The surface we are looking at lies mostly near the N-terminus of a Uma2 family endonuclease from Planctomycetaceae bacterium SH412. It offers a short helix bearing acidic side chains, the edge of a beta strand, and some neighbouring loops. Our 94-residue minibinder covers it with its first helix and its fifth strand, which pairs with the target's strand. All the structures and binding effects we will discuss come from computation, and none has been measured.

Here is the target: MSTSTLMTAEQLFELSPDLMRADLIEGKLHEYPYYGCRDGLLAGEIAFRLAEFADANNLGRVGGSGGGFILQRNPDTVLTPAAVFLSTELLARTGIPTFFFPGPPDLVVEIVAPDDGSKDFQRNIKLWLAAGTKLVWLVDGTQRRAIIYRTGRSPITLSEEEYLAGEDVVPGFRCRLADVFE

And here is the starting binder: MEIEGIKVDYEFDKKYKGNRLERLKRRLEKAKNLIRAVIRLIRREAERRGIKPEKIKVKIKAYFDEDGNLVIPLIIRHGKEEETWELVIPPSKD

This is the structural model for those sequences.
Amino acid sequence: MSTSTLMTAEQLFELSPDLMRADLIEGKLHEYPYYGCRDGLLAGEIAFRLAEFADANNLGRVGGSGGGFILQRNPDTVLTPAAVFLSTELLARTGIPTFFFPGPPDLVVEIVAPDDGSKDFQRNIKLWLAAGTKLVWLVDGTQRRAIIYRTGRSPITLSEEEYLAGEDVVPGFRCRLADVFE
Amino acid sequence: MEIEGIKVDYEFDKKYKGNRLERLKRRLEKAKNLIRAVIRLIRREAERRGIKPEKIKVKIKAYFDEDGNLVIPLIIRHGKEEETWELVIPPSKD
Repeated sequence: MSTSTLMTAEQLFELSPDLMRADLIEGKLHEYPYYGCRDGLLAGEIAFRLAEFADANNLGRVGGSGGGFILQRNPDTVLTPAAVFLSTELLARTGIPTFFFPGPPDLVVEIVAPDDGSKDFQRNIKLWLAAGTKLVWLVDGTQRRAIIYRTGRSPITLSEEEYLAGEDVVPGFRCRLADVFE
Repeated sequence: MEIEGIKVDYEFDKKYKGNRLERLKRRLEKAKNLIRAVIRLIRREAERRGIKPEKIKVKIKAYFDEDGNLVIPLIIRHGKEEETWELVIPPSKD
């Protein structure tokens, strides 16, 4: 009789030097191509603006691309977003491990890559929110827009003339969406 | 064939013929580095259990699911034990 062995977060972490971008979803490995230059710059710009503001206001820490977040165990789910914000309160409870972060971040930034929109961003957004992430920004550099997700609220679509806002998650943070596309 | 000291065979469902089989093979070729990395992990896990790599056989089956994802089961066999790891690669603009 065969048994199905589901991949663990520890096995994903061990594989990471050999991977492009990857998620572990209920023990199954999903691998994605690298960002192209435009989207890499977009991720960096958003992370920089968040980090500058969070540091200046002692709100928490910002992570860029490549870090993993353990949302579920047995079976394991680990997601690797474009950027995150982790509040000072959250970090006080968890510390900063050298392994994947144990739990959801407070804010997640995801970037729509120009390969096909069928990469199940909706699945990942549901996973983030169900795990306890408070705010998700889905940013699309091709369409120059963003969609903002929060539990208990319908998604809000922002044009590039409107502002990415930290709401109560990154209090006081705002940046015009057009400015991150430049 | 042999990857990382482990015997590896590919086995496709007979329904994949002609252009469908060629498309499947092209997508698998793009995933070869991932497959090699996963087989390397399989080898390391086996060594942790005291299993020599030459006693392991891996059969790779691949198919497209209804959402267009490339699904790659790796069926790992040693003695009477069989384990299956699964990789999922989203649709590509071929």

On the binder's helix, L41 rests against the target's helix, R40 forms a salt bridge with target D18, and R44 and R48 do the same with target E14. On the binder's strand, E86 and V88 make backbone hydrogen bonds to the target's strand. Each round mutates the parent sequence, meaning the best design so far, and is judged against it.

## Round 1: P73A

We begin with P to A at position 73, and the predicted effect is neutral. This position, in the binder's fourth strand, makes no lasting contact with the target as either proline or alanine. Elsewhere, binder V38 settles against target L15, without evident benefit. We keep the parent sequence.

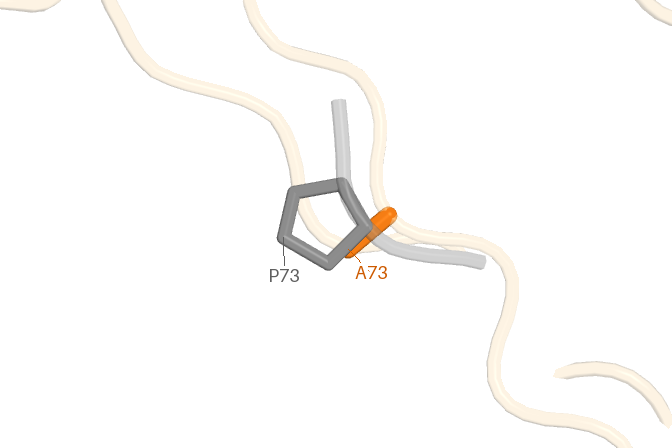
P to A at position 73, with the old side chain gray and the new one orange; target residues are blue in close-ups, but none is near enough to appear here. Here and below, any dashes link polar atoms that lie close in one sampled model; the description keeps to bonds found in a majority of the models.

## Round 2: L41A

With L to A at position 41, the design is predicted to bind worse. From the binder's helix, leucine lies against target Q11, E14 and L15, whereas the alanine variant cannot be placed on the target with confidence. A lone methyl group is probably too small to fill the space between the helices. Leucine stays.

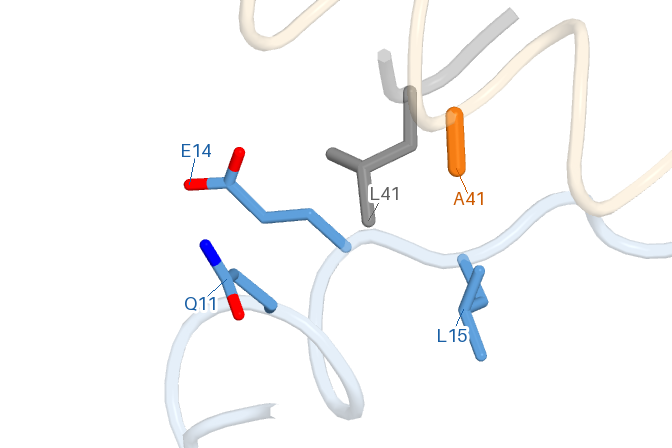
L to A at position 41, beside target Q11, E14 and L15.

## Round 3: P91L

Changing P to L at position 91 leaves predicted binding about the same. This loop proline only grazes target S118, and leucine just brushes G117 and S118. Binder N69 gains a hydrogen bond to target S118, but these peripheral changes seem to count for little, and the mutation is not kept.

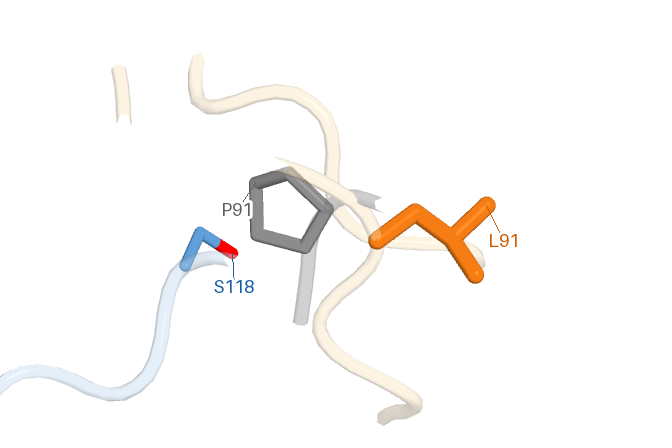
P to L at position 91, near target S118.

## Round 4: V38E and L87I

Now we combine V to E at position 38 with L to I at position 87, and the predicted effect is negative. In the parent sequence, the helix's V38 lightly contacts target L15, and the strand's L87 leans on target L29. The variant's placement is uncertain. A charge beside a leucine could be costly, as could a differently branched side chain on the strand, but we cannot separate the two. Both are dropped.

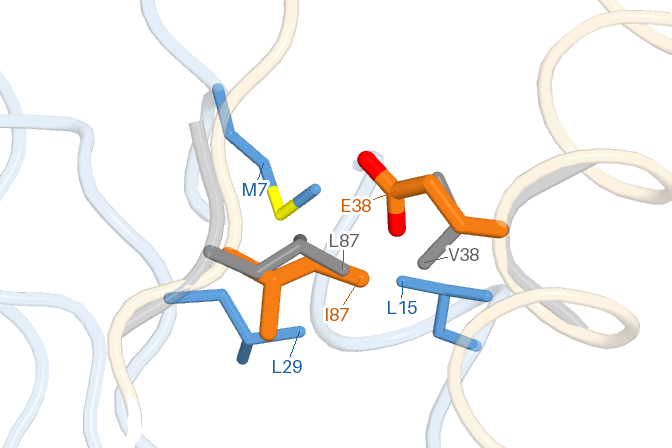
V to E at position 38 and L to I at position 87, laid onto the earlier design's pose, with target M7, L15 and L29.

## Round 5: V88L and P90N

A variant with V to L at position 88 and P to N at position 90 is predicted to bind worse. Binder V88 hydrogen bonds through its backbone to target L29 and E31 and lies against H30, while P90, in the following loop, meets target Y32. No reliable arrangement emerges after the mutations. Losing valine's preference for strands might matter, or losing proline's fit against the aromatic ring. Neither mutation goes forward.

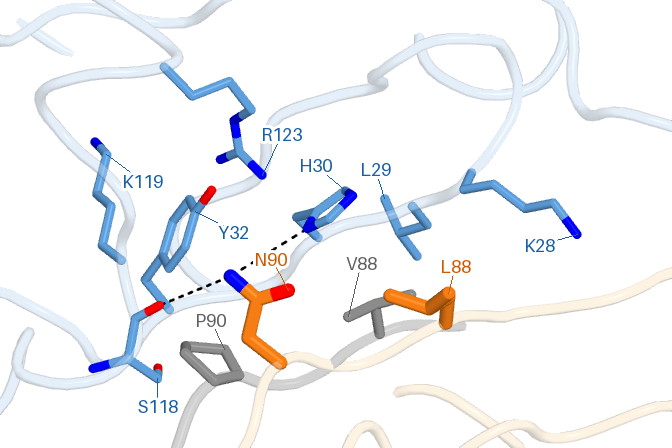
V to L at position 88 and P to N at position 90, among target residues including L29, H30, Y32 and S118.

## Round 6: R48Y

For R to Y at position 48, the predicted effect is negative. Arginine reaches from the binder's helix to form a salt bridge with target E14. The tyrosine variant has no dependable binding geometry, plausibly because a neutral ring cannot replace that charge pairing. We retain arginine.

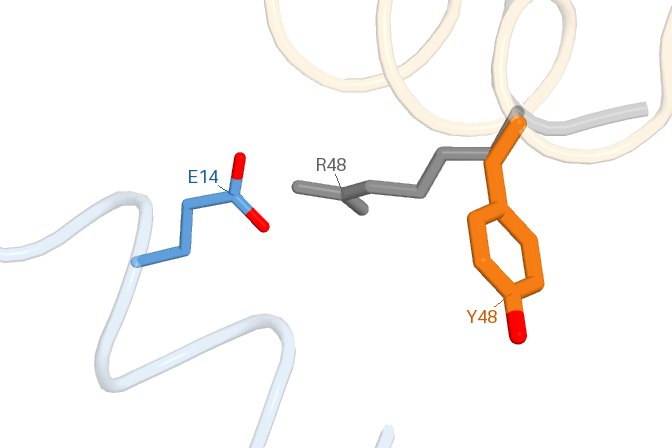
R to Y at position 48, with target E14.

## Round 7: E86R

Next is E to R at position 86, which is predicted to bind worse. This strand glutamate lies along target K28, forms a salt bridge with it, and hydrogen bonds to the backbone of target L29. With arginine, the complex is too uncertain to read contacts from. A likely explanation is repulsion between the new positive charge and the target's lysine. The parent sequence stands.

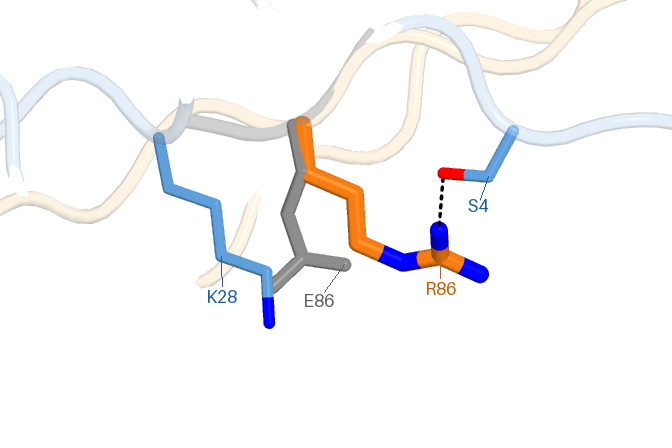
E to R at position 86, with target S4 and K28.

## Round 8: R48P and T84F

Together, R to P at position 48 and T to F at position 84 have a negative predicted effect. Beforehand, binder R48 pairs with target E14, and T84 makes backbone hydrogen bonds to target T3 and T5. Afterwards, the binder's position is unclear. Proline removes the charge and tends to disrupt helices, though the bulky phenylalanine may also contribute. We discard both.

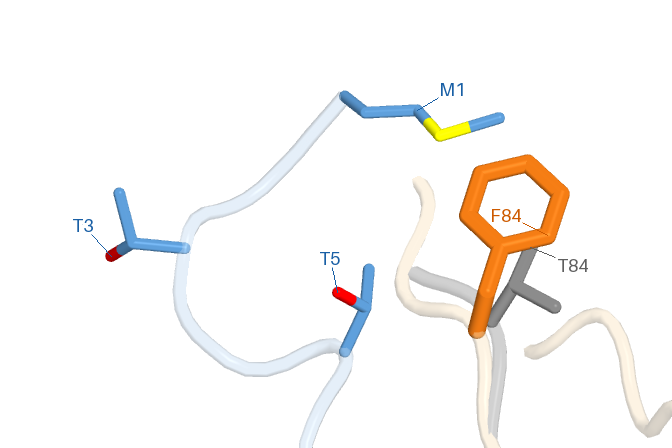
T to F at position 84, with target M1, T3 and T5.

## Round 9: E83R and W85Y

With E to R at position 83 and W to Y at position 85, the design is predicted to bind far better. Both sit on the binder's fifth strand. Tryptophan rests against target T5, M7 and Q11; tyrosine keeps the M7 contact and hydrogen bonds to Q11. At position 83, glutamate skims target T3 and T5, and arginine skims only T3. Meanwhile, binder T84 loses its backbone hydrogen bonds to those threonines, so these bonds appear dispensable.

A smaller ring with a polar tip may suit a patch made of methionine and glutamine, but neither mutation is tested alone, so we cannot assign the credit. Both enter the new parent sequence.

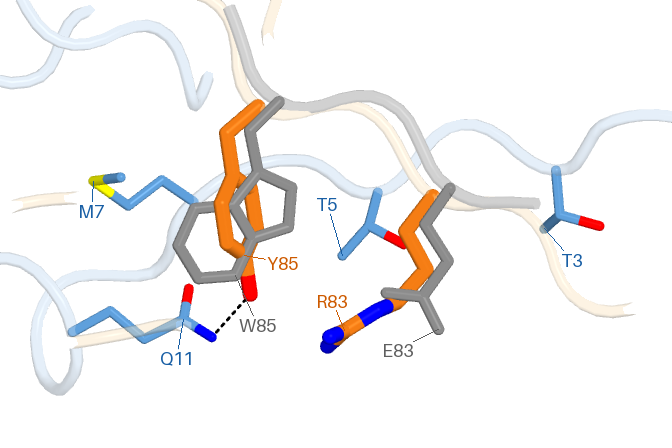
E to R at position 83 and W to Y at position 85, with target T3, T5, M7 and Q11.

## Round 10: L34Y and A37S

We mutate L to Y at position 34 and A to S at position 37, and the predicted effect is strongly negative. On the binder's helix, L34 contacts target E31 and A37 sits against target D18. The variant finds no convincing fit. Tyrosine may crowd the interface, and serine is more polar and less favorable to a helix than alanine; either or both could be responsible. Neither is kept.

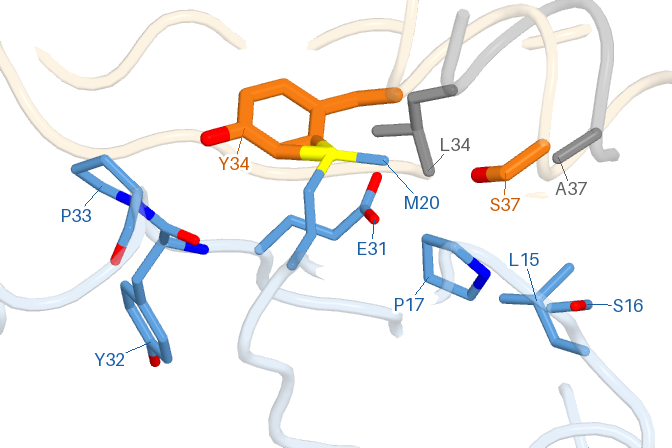
L to Y at position 34 and A to S at position 37, with target residues including L15, P17, M20 and E31.

## Round 11: V88K

Mutating V to K at position 88 gives a design predicted to bind far worse. Valine sits within the strand pairing, next to target H30, and with lysine the binder can no longer be positioned reliably. A long, charged side chain presumably supports this pairing less well than a compact, beta-branched one. Valine remains.

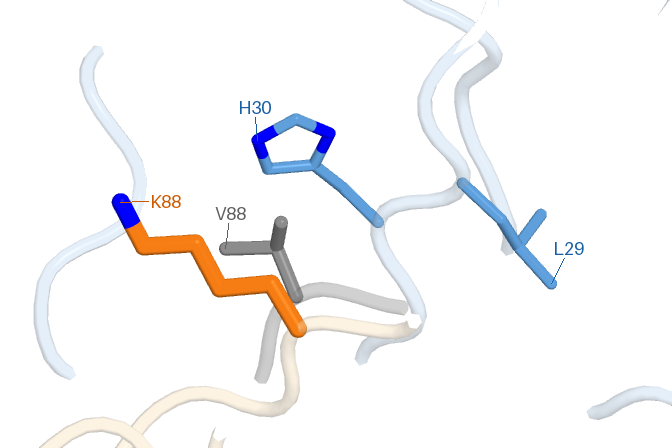
V to K at position 88, with target L29 and H30.

## Round 12: P90K

For P to K at position 90, we see a large negative predicted effect. In the current parent sequence, this loop proline nestles against target Y32, G117 and S118. Lysine leaves the binding geometry unresolved. Proline's rigid, nonpolar ring may both shape the loop and fit the tyrosine, which would also agree with round 5. We keep proline.

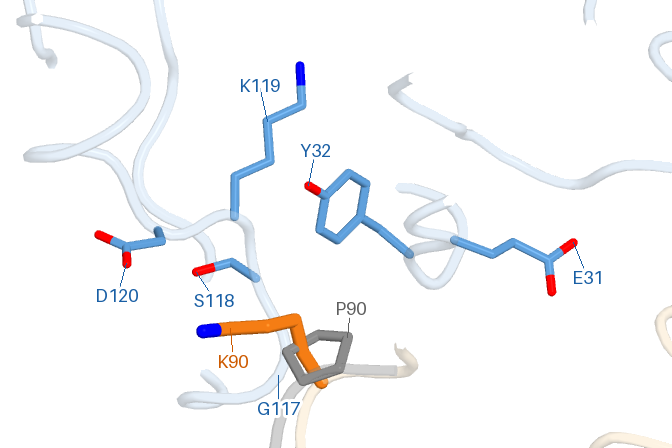
P to K at position 90, with target residues including Y32, G117, S118 and K119.

## Round 13: R48N

The design carrying R to N at position 48 is predicted to bind worse. The salt bridge from the binder's helix to target E14 disappears, and the short, neutral asparagine holds no consistent contact. Taken with tyrosine and proline, this suggests that the position needs arginine's reach and positive charge. The parent sequence is unchanged.

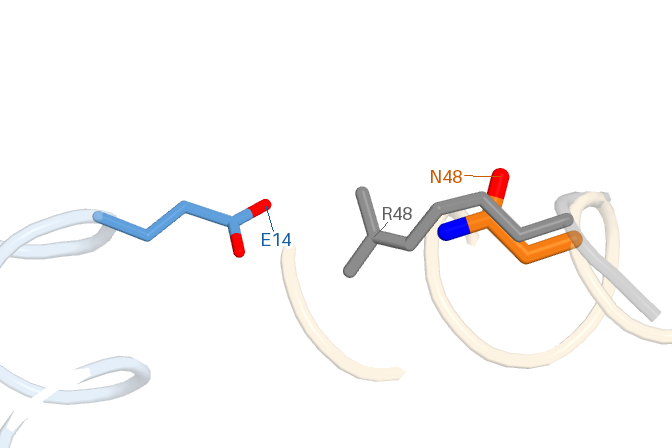
R to N at position 48, with target E14.

## Round 14: L87M

Replacing L with M at position 87 makes essentially no difference to predicted binding. Both side chains extend from the binder's strand to rest on target L29, so a flexible hydrophobic residue of similar size seems able to do the same job. With no gain, leucine stays.

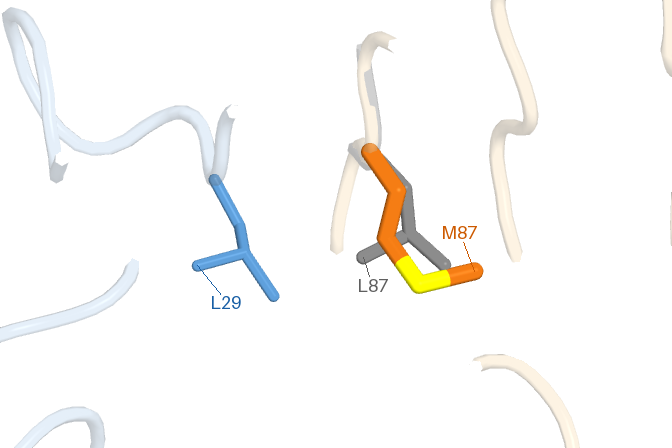
L to M at position 87, with target L29.

## Round 15: E86Y

When we make E to Y at position 86, the predicted effect is strongly positive. This strand position loses its salt bridge with target K28, but still lies along that lysine and keeps its backbone hydrogen bond to target L29. Tyrosine also reaches target L6. Covering the leucine and the lysine's hydrocarbon stem probably outweighs the lost charge pair. That suggests arginine's trouble in round 7 lies more in the charge it adds than in the salt bridge it removes. Tyrosine is carried forward.

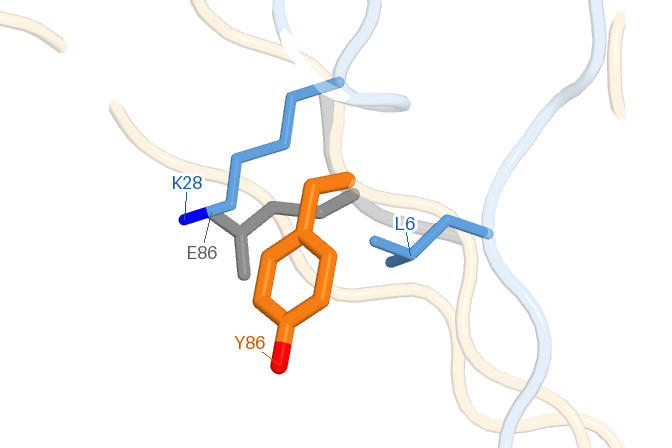
E to Y at position 86, with target L6 and K28.

## The resulting design

The best design overall carries E to R at position 83, W to Y at position 85 and E to Y at position 86, and is predicted to bind far better than the start.

Its sequence is: MEIEGIKVDYEFDKKYKGNRLERLKRRLEKAKNLIRAVIRLIRREAERRGIKPEKIKVKIKAYFDEDGNLVIPLIIRHGKEERTYYLVIPPSKD

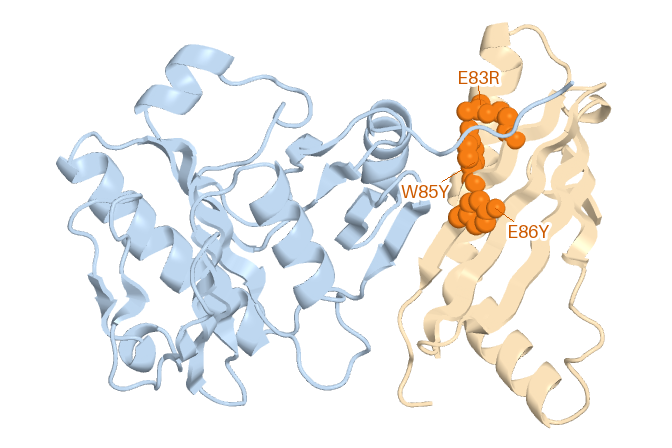
The whole final complex, with the target pale blue, the binder pale orange, and the side chains that differ from the start as orange spheres.

So what does this target want? Along the binder's helix, the predictions favor a substantial hydrophobic side chain at position 41 and a long, positive one at 48, facing target E14. Binder R40 and R44 add salt bridges, though neither is tested. Nonpolar L34, A37 and V38 look worth keeping, on evidence from paired mutations only.

Along the strand, the predictions favor backbone pairing with target L29 and E31, leucine or methionine at binder position 87, compact valine at 88, and proline just beyond at 90. They favor Y85, against target M7 and Q11, in combination with R83, which hydrogen bonds to target T5 in the final model. At 86 they favor a tyrosine ring spanning target L6 and K28. They argue against shrinking position 41, removing the charge at 48, or placing positive side chains at 86, 88 or 90.